Substitutions in a minibinder against a bacterial nucleotidyltransferase domain-containing protein

Target sequence: MAATLTRDVEEVRRIVLDALRGQAARVFLFGSYARGEARPTSDIDVAILPVAPLTRGTLSLLRERLEESSVASEVDLVDLSDADEALRARVFQEGIEWSASGSV

Starting minibinder: HESREEALERLRERLLEVFKRKVRNLADQVGLSRKQKKELEKDAESMLEEFEEAIENNNRDEIYASFRKHRKLMKQKILEIAKQQ

All structures and binding effects described here are computed predictions, not laboratory measurements.

Candidate 1. Phe67Ala removes an aromatic ring from binder helix 3. The starting design, our first parent sequence, has no reliably modelled position on the target, so Phe67 has no assignable contacts. If this substitution were made, binding would probably be about the same. The candidate cannot be placed reliably either, and the parent stays.

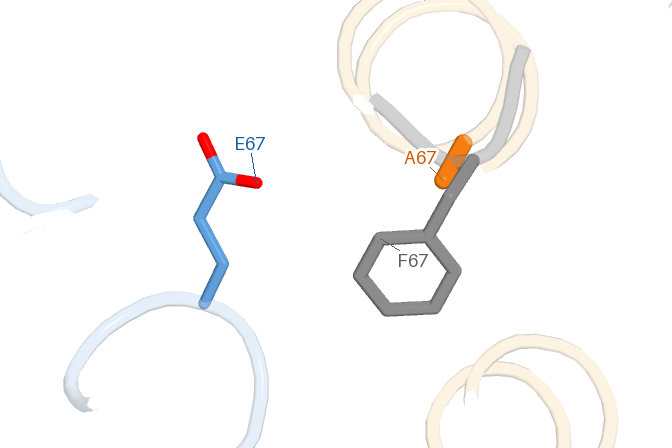
Binder Phe67Ala near target Glu67, with the old side chain gray, the new one orange and target residues blue. In every panel, a dashed line is a polar contact in that particular model; the text goes by what most predictions agree on, which may be fewer bonds.

Candidate 2. Tyr64Asn puts a small amide in binder helix 3, replacing a ring whose partners are unknown. Predicted binding after the substitution is weaker. Losing a broad packing surface may matter, but the placement remains too uncertain to tell. The parent is kept.

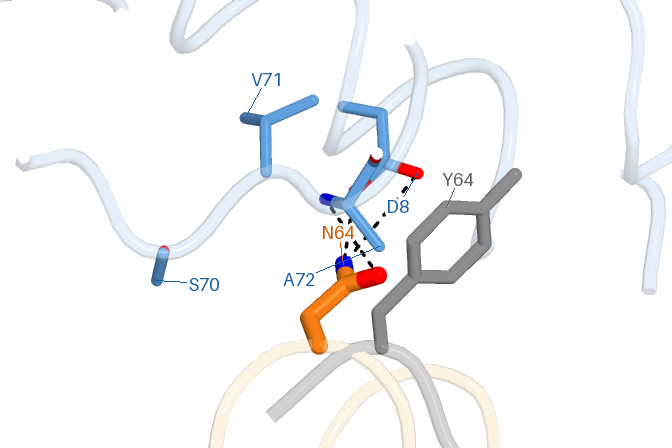
Binder Tyr64Asn with target Asp8, Ser70, Val71 and Ala72, the old binder laid onto the new pose.

Candidate 3. Leu15Arg and Gln29Arg in binder helix 1 accompany Arg71Asp and Lys75His in helix 3. None of the old residues has established contacts. In summary, the prediction is a setback. Charge shifts at several sites at once and no dependable arrangement emerges, so no single substitution can be blamed. The set is dropped.

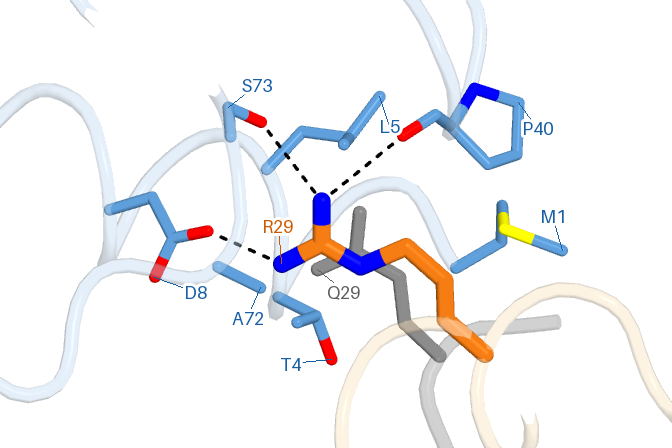
Binder Gln29Arg with target residues including Thr4, Asp8 and Pro40.

Candidate 4. Val18Ile adds one carbon to a branched side chain in binder helix 1, again without known partners. The variant's modelled grip on the target loosens. There are no trustworthy contacts to explain why so conservative a change costs anything, and the parent stays.

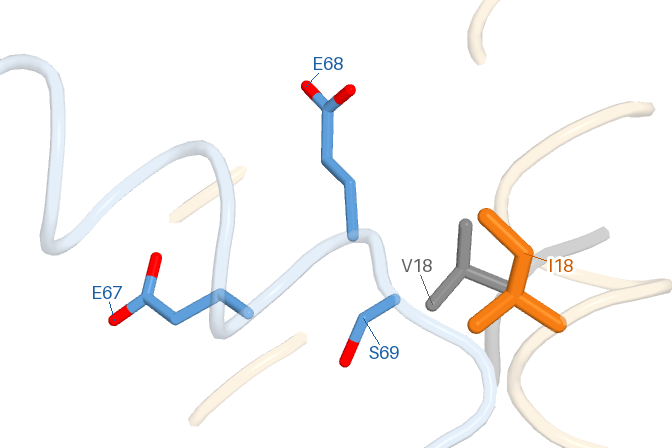
Binder Val18Ile beside target Glu67, Glu68 and Ser69.

Candidate 5. Arg14Lys and Lys22Arg exchange basic residues in binder helix 1, while Lys72Gly removes a side chain from helix 3. What the originals touch is unresolved. If these substitutions were made, binding would probably be compromised. Glycine tends to destabilize helices, but its effect cannot be separated from the others, and the binder still has no clear placement. None is kept.

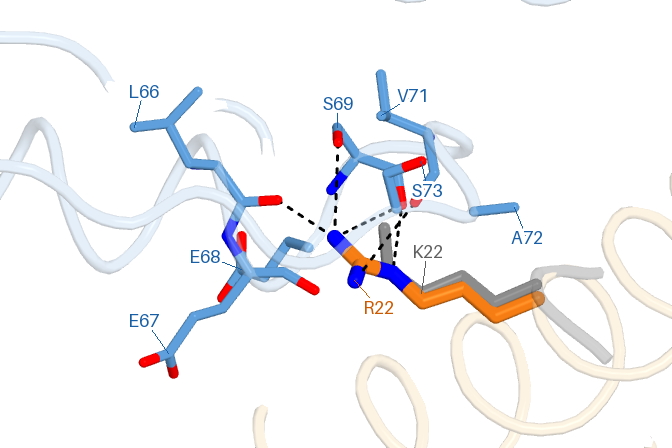
Binder Lys22Arg with the target stretch from Leu66 to Ser73.

Candidate 6. Leu15His, Val18Lys and Gln29Arg in binder helix 1 join Tyr64Arg in helix 3, all at positions without defined contacts. Binding after these substitutions is predicted to be weaker. Trading hydrophobic and aromatic groups for polar or charged ones could cost packing, although the uncertain model cannot confirm this. The parent is retained.

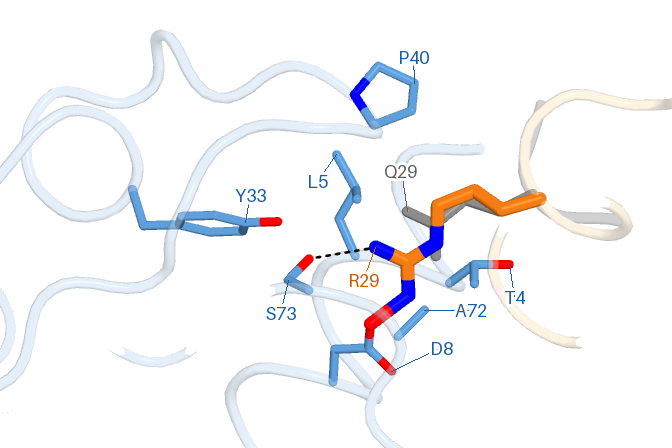
Binder Gln29Arg with target residues including Asp8, Tyr33 and Pro40.

Candidate 7. Lys22Ala cuts a long, positive side chain in binder helix 1, its partners still unknown, down to a methyl group. The computed verdict is a setback. The lysine's reach or charge may be useful, but no reliable contacts show how. Lys22 stays.

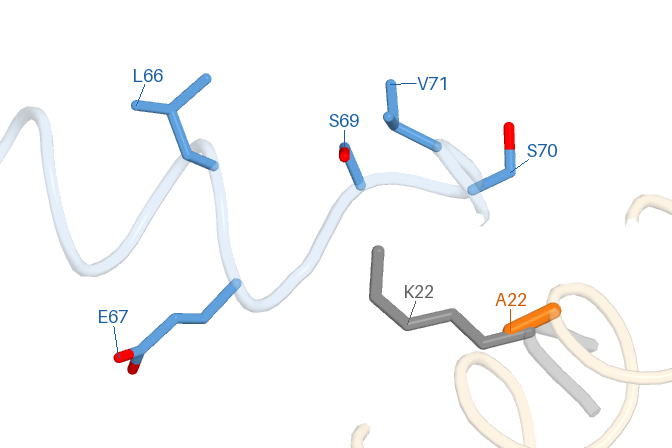
Binder Lys22Ala with target Leu66, Glu67, Ser69, Ser70 and Val71.

Candidate 8. Val18His replaces the helix 1 valine, which has no assigned contacts, with a polar ring. The variant's predicted grip loosens, and its placement remains doubtful. Isoleucine and histidine are both larger than valine, so space at this binder position may be limited. The parent is unchanged.

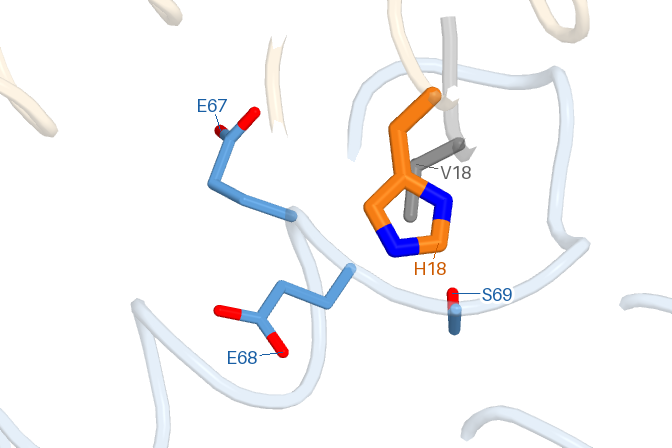
Binder Val18His beside target Glu67, Glu68 and Ser69.

Candidate 9. Leu79Glu puts an acid late in binder helix 3, in place of a leucine with no established partner. If this substitution were made, binding would probably be improved. The complex now takes a credible arrangement, in which Glu79 rests against target loop residue Thr41 and hydrogen bonds to it. A carboxylate can accept a hydrogen bond where leucine cannot, which may help anchor the helix. This candidate becomes the parent sequence.

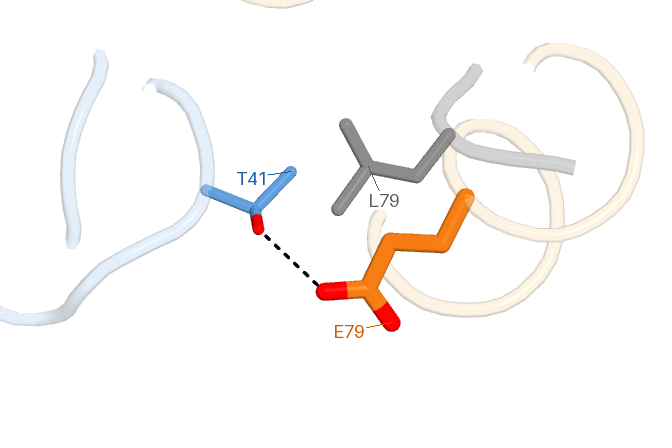
Binder Leu79Glu beside target Thr41.

Candidate 10. Asn25Val and Gln29Arg in binder helix 1 come with Lys72Arg in helix 3. In the parent, Asn25 lies against target Ala72 and hydrogen bonds to the backbone of target Ser70. Gln29 touches target Thr4, Leu5 and Pro40, with hydrogen bonds to the Pro40 backbone and Ser73. Binder Lys72 has no lasting contact. Predicted binding after the three substitutions is stronger.

Val25 keeps the contact with target Ala72, while Arg29 and Arg72 form salt bridges with target Asp8 and Glu74, respectively. Binder Lys22 and Tyr64 gain packing against target Ala72 and Glu68. Against that, binder Arg21 loses a hydrogen bond to the target Glu68 backbone, and binder Asp61 comes near the similarly charged target Glu64. The new charge pairs plausibly help, though no substitution is isolated. Gln29Arg also appeared in candidates 3 and 6, so context matters. All three pass into the new parent.

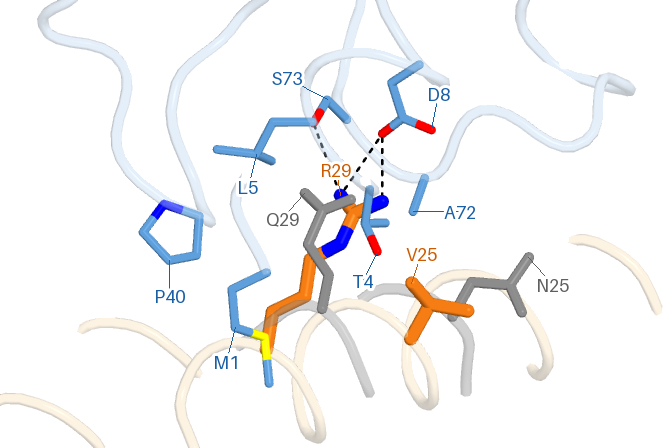
Binder Gln29Arg and Asn25Val with target residues including Asp8, Pro40 and Ala72.

Candidate 11. Leu26Phe, Arg29Ile and Val30Leu all alter binder helix 1. Leu26 only grazes target Pro40 and Ala72, Val30 brushes target Pro40 and Thr41, and Arg29 pairs with target Asp8. In summary, the model predicts a major setback. Phe26 now meets target Thr41 and Ala72, Ile29 meets Thr4 and Pro40, and Leu30 meets Thr41, but the salt bridge is gone. Binder Lys22 also loses its hydrogen bonds to the target backbone at Leu66 and Glu67, and its contact with Val71. The added hydrophobic packing apparently cannot repay these losses, and the parent stays.

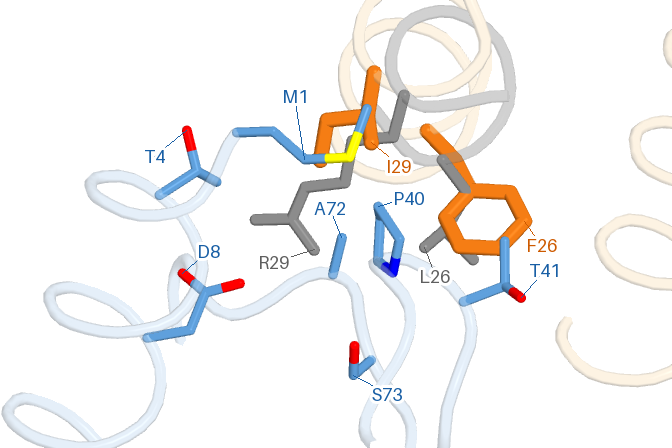
Binder Arg29Ile and Leu26Phe with target residues including Thr4, Asp8, Pro40, Thr41 and Ala72.

Candidate 12. Arg29Asp reverses the charge of the binder residue that pairs with target Asp8. The variant's computed grip loosens sharply. Asp29 touches target Thr4 and Pro40 but puts a negative charge close to Asp8. Binder Leu26 gains contact with target Pro40, while binder Lys22 loses its bond to the target Leu66 backbone. Because this is a single substitution, it offers good evidence that the site prefers a positive partner. Arg29 is kept.

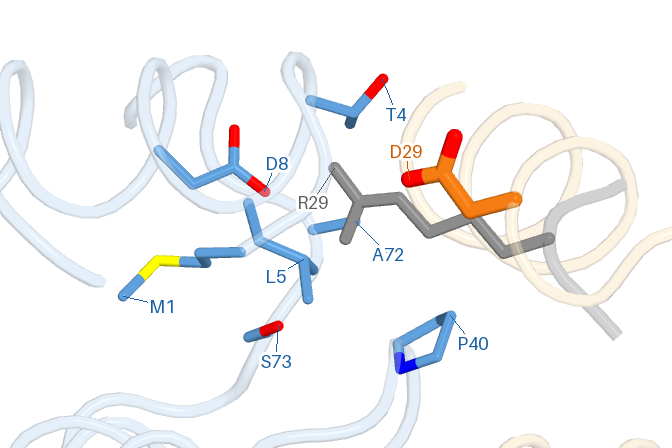
Binder Arg29Asp with target residues including Thr4, Asp8 and Pro40.

Candidate 13. Lys22Glu and Arg29Gln in binder helix 1 are combined with Arg71Gln and Lys75Arg in helix 3. Lys22 hydrogen bonds to the target backbone at Leu66, Glu67, Ser69 and Val71, and lies against Val71 and Ala72. Arg29 pairs with target Asp8. Arg71 pairs with target Glu67 and bonds to the Ala72 backbone. Lys75 pairs with target Asp43, touches Thr41 and bonds to its backbone. If these substitutions were made, binding would probably be severely compromised. The binder no longer settles in any dependable position. Removing so much positive charge opposite an acidic surface is a likely cause, though the individual effects are unknown. The parent is retained.

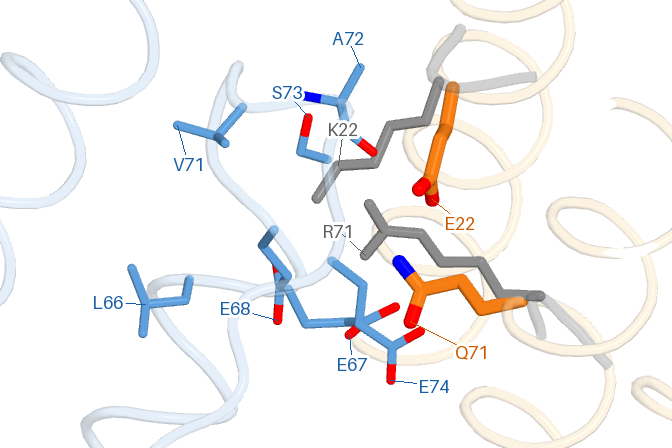
Binder Lys22Glu and Arg71Gln with target residues including Glu67, Val71 and Ala72, the variant laid onto the earlier design's pose.

Candidate 14. Asp61Pro replaces an acid, early in binder helix 3, that sits near the negative target Glu64. Predicted binding after the substitution is essentially the same. Pro61 makes no persistent target contact. The repulsion it removes may be minor, or proline may carry an offsetting cost. Asp61 stays.

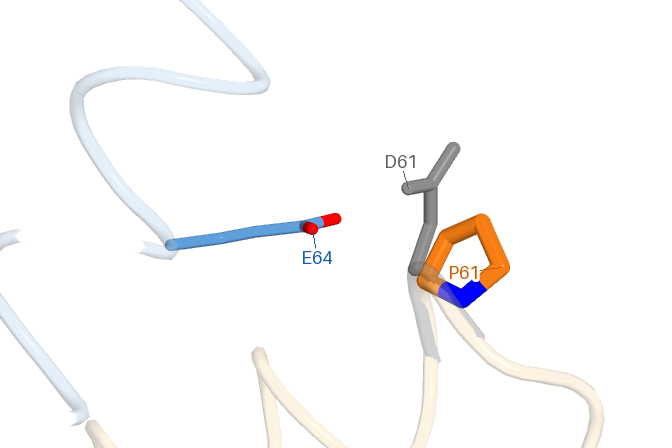
Binder Asp61Pro near target Glu64.

Candidate 15. Arg71His shortens a residue in binder helix 3 that forms a salt bridge with target Glu67 and a hydrogen bond to the target Ala72 backbone. The computed verdict is an improvement. His71 gives up the salt bridge, keeps the backbone bond and leans against target Glu74. Binder Lys75 gains a salt bridge with that glutamate, while binder Lys22 loses contacts with target Leu66 and Val71. The compact ring may fit this spot better while still donating a hydrogen bond. This candidate becomes the parent.

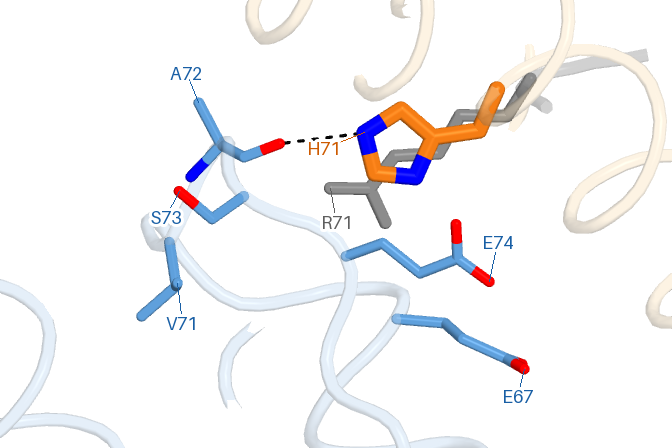
Binder Arg71His with target Glu67 and Val71 through Glu74.

Candidate 16. Glu62Gln, Ser66Glu, Phe67Ala and Arg68Lys all lie in binder helix 3. Glu62 and Ser66 make no consistent target contact. Phe67 and Arg68 both rest against target Glu67, and Arg68 also forms a salt bridge with it. The variant's predicted grip tightens.

Gln62 and Glu66 remain without steady partners, and Ala67 still touches target Glu67. Lys68 packs against target Glu67, makes a backbone hydrogen bond with it, and pairs with target Glu74. On helix 1, binder Leu11 and Leu15 gain contact with target Glu68 and Glu67, respectively. Binder Arg14 trades its salt bridge with target Glu68 for a bond to that residue's backbone, and binder Lys22 loses its bonds to the target backbone at Glu67 and Ser69. Smaller side chains may let both helices settle closer, but none can be credited alone. Phe67Ala by itself was neutral in the starting design. All four substitutions are kept.

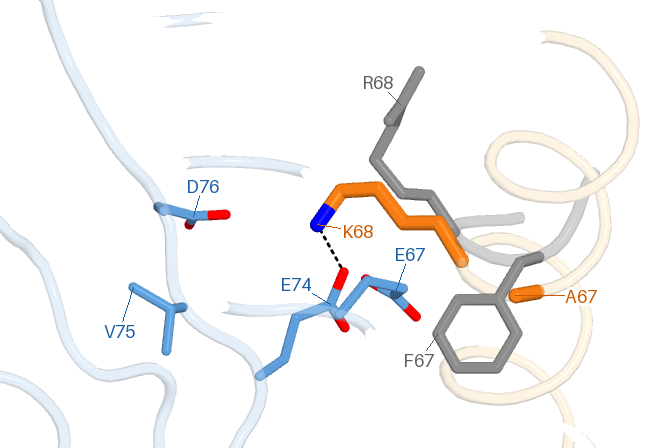
Binder Arg68Lys and Phe67Ala with target Glu67, Glu74, Val75 and Asp76.

Candidate 16 is the best design overall, with a confidently modelled interface and far better predicted binding than the start. It carries Asn25Val, Gln29Arg, Glu62Gln, Ser66Glu, Phe67Ala, Arg68Lys, Arg71His, Lys72Arg and Leu79Glu.

Final sequence: HESREEALERLRERLLEVFKRKVRVLADRVGLSRKQKKELEKDAESMLEEFEEAIENNNRDQIYAEAKKHHRLMKQKIEEIAKQQ

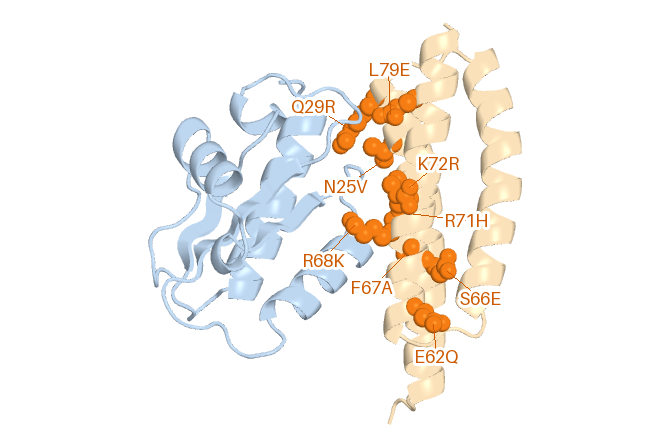
The whole final complex, with the target pale blue, the binder pale orange and side chains that differ from the start shown as orange spheres.

For this target, the predictions favor long, positive binder side chains matched to particular acids: Arg29 to target Asp8, Arg60 to Glu64, Lys68 to Glu74 and Lys75 to Asp43. Of these, Arg29 has the most direct support. They also favor hydrogen-bonding groups at binder positions 71 and 79. In the final model, His71 bonds to target Glu67 and Glu79 to target Thr41, while binder Arg14 and Arg21 reach the target backbone at Glu68 and Ser70.

Packing completes the modelled interface. Binder Leu11, Leu15, Val18, Tyr64 and Ala67 gather around the helical target residues Glu67 and Glu68. Binder Lys22, Val25 and Leu26 cover target loop residue Ala72, and binder Val30 meets target Pro40. The predictions argue against an acid at binder position 29, trading its salt bridge for hydrophobic bulk nearby, or stripping several positive charges at once. More tentatively, since the evidence comes largely from uncertain placements, they discourage enlarging binder Val18 or replacing binder Lys22 or Tyr64.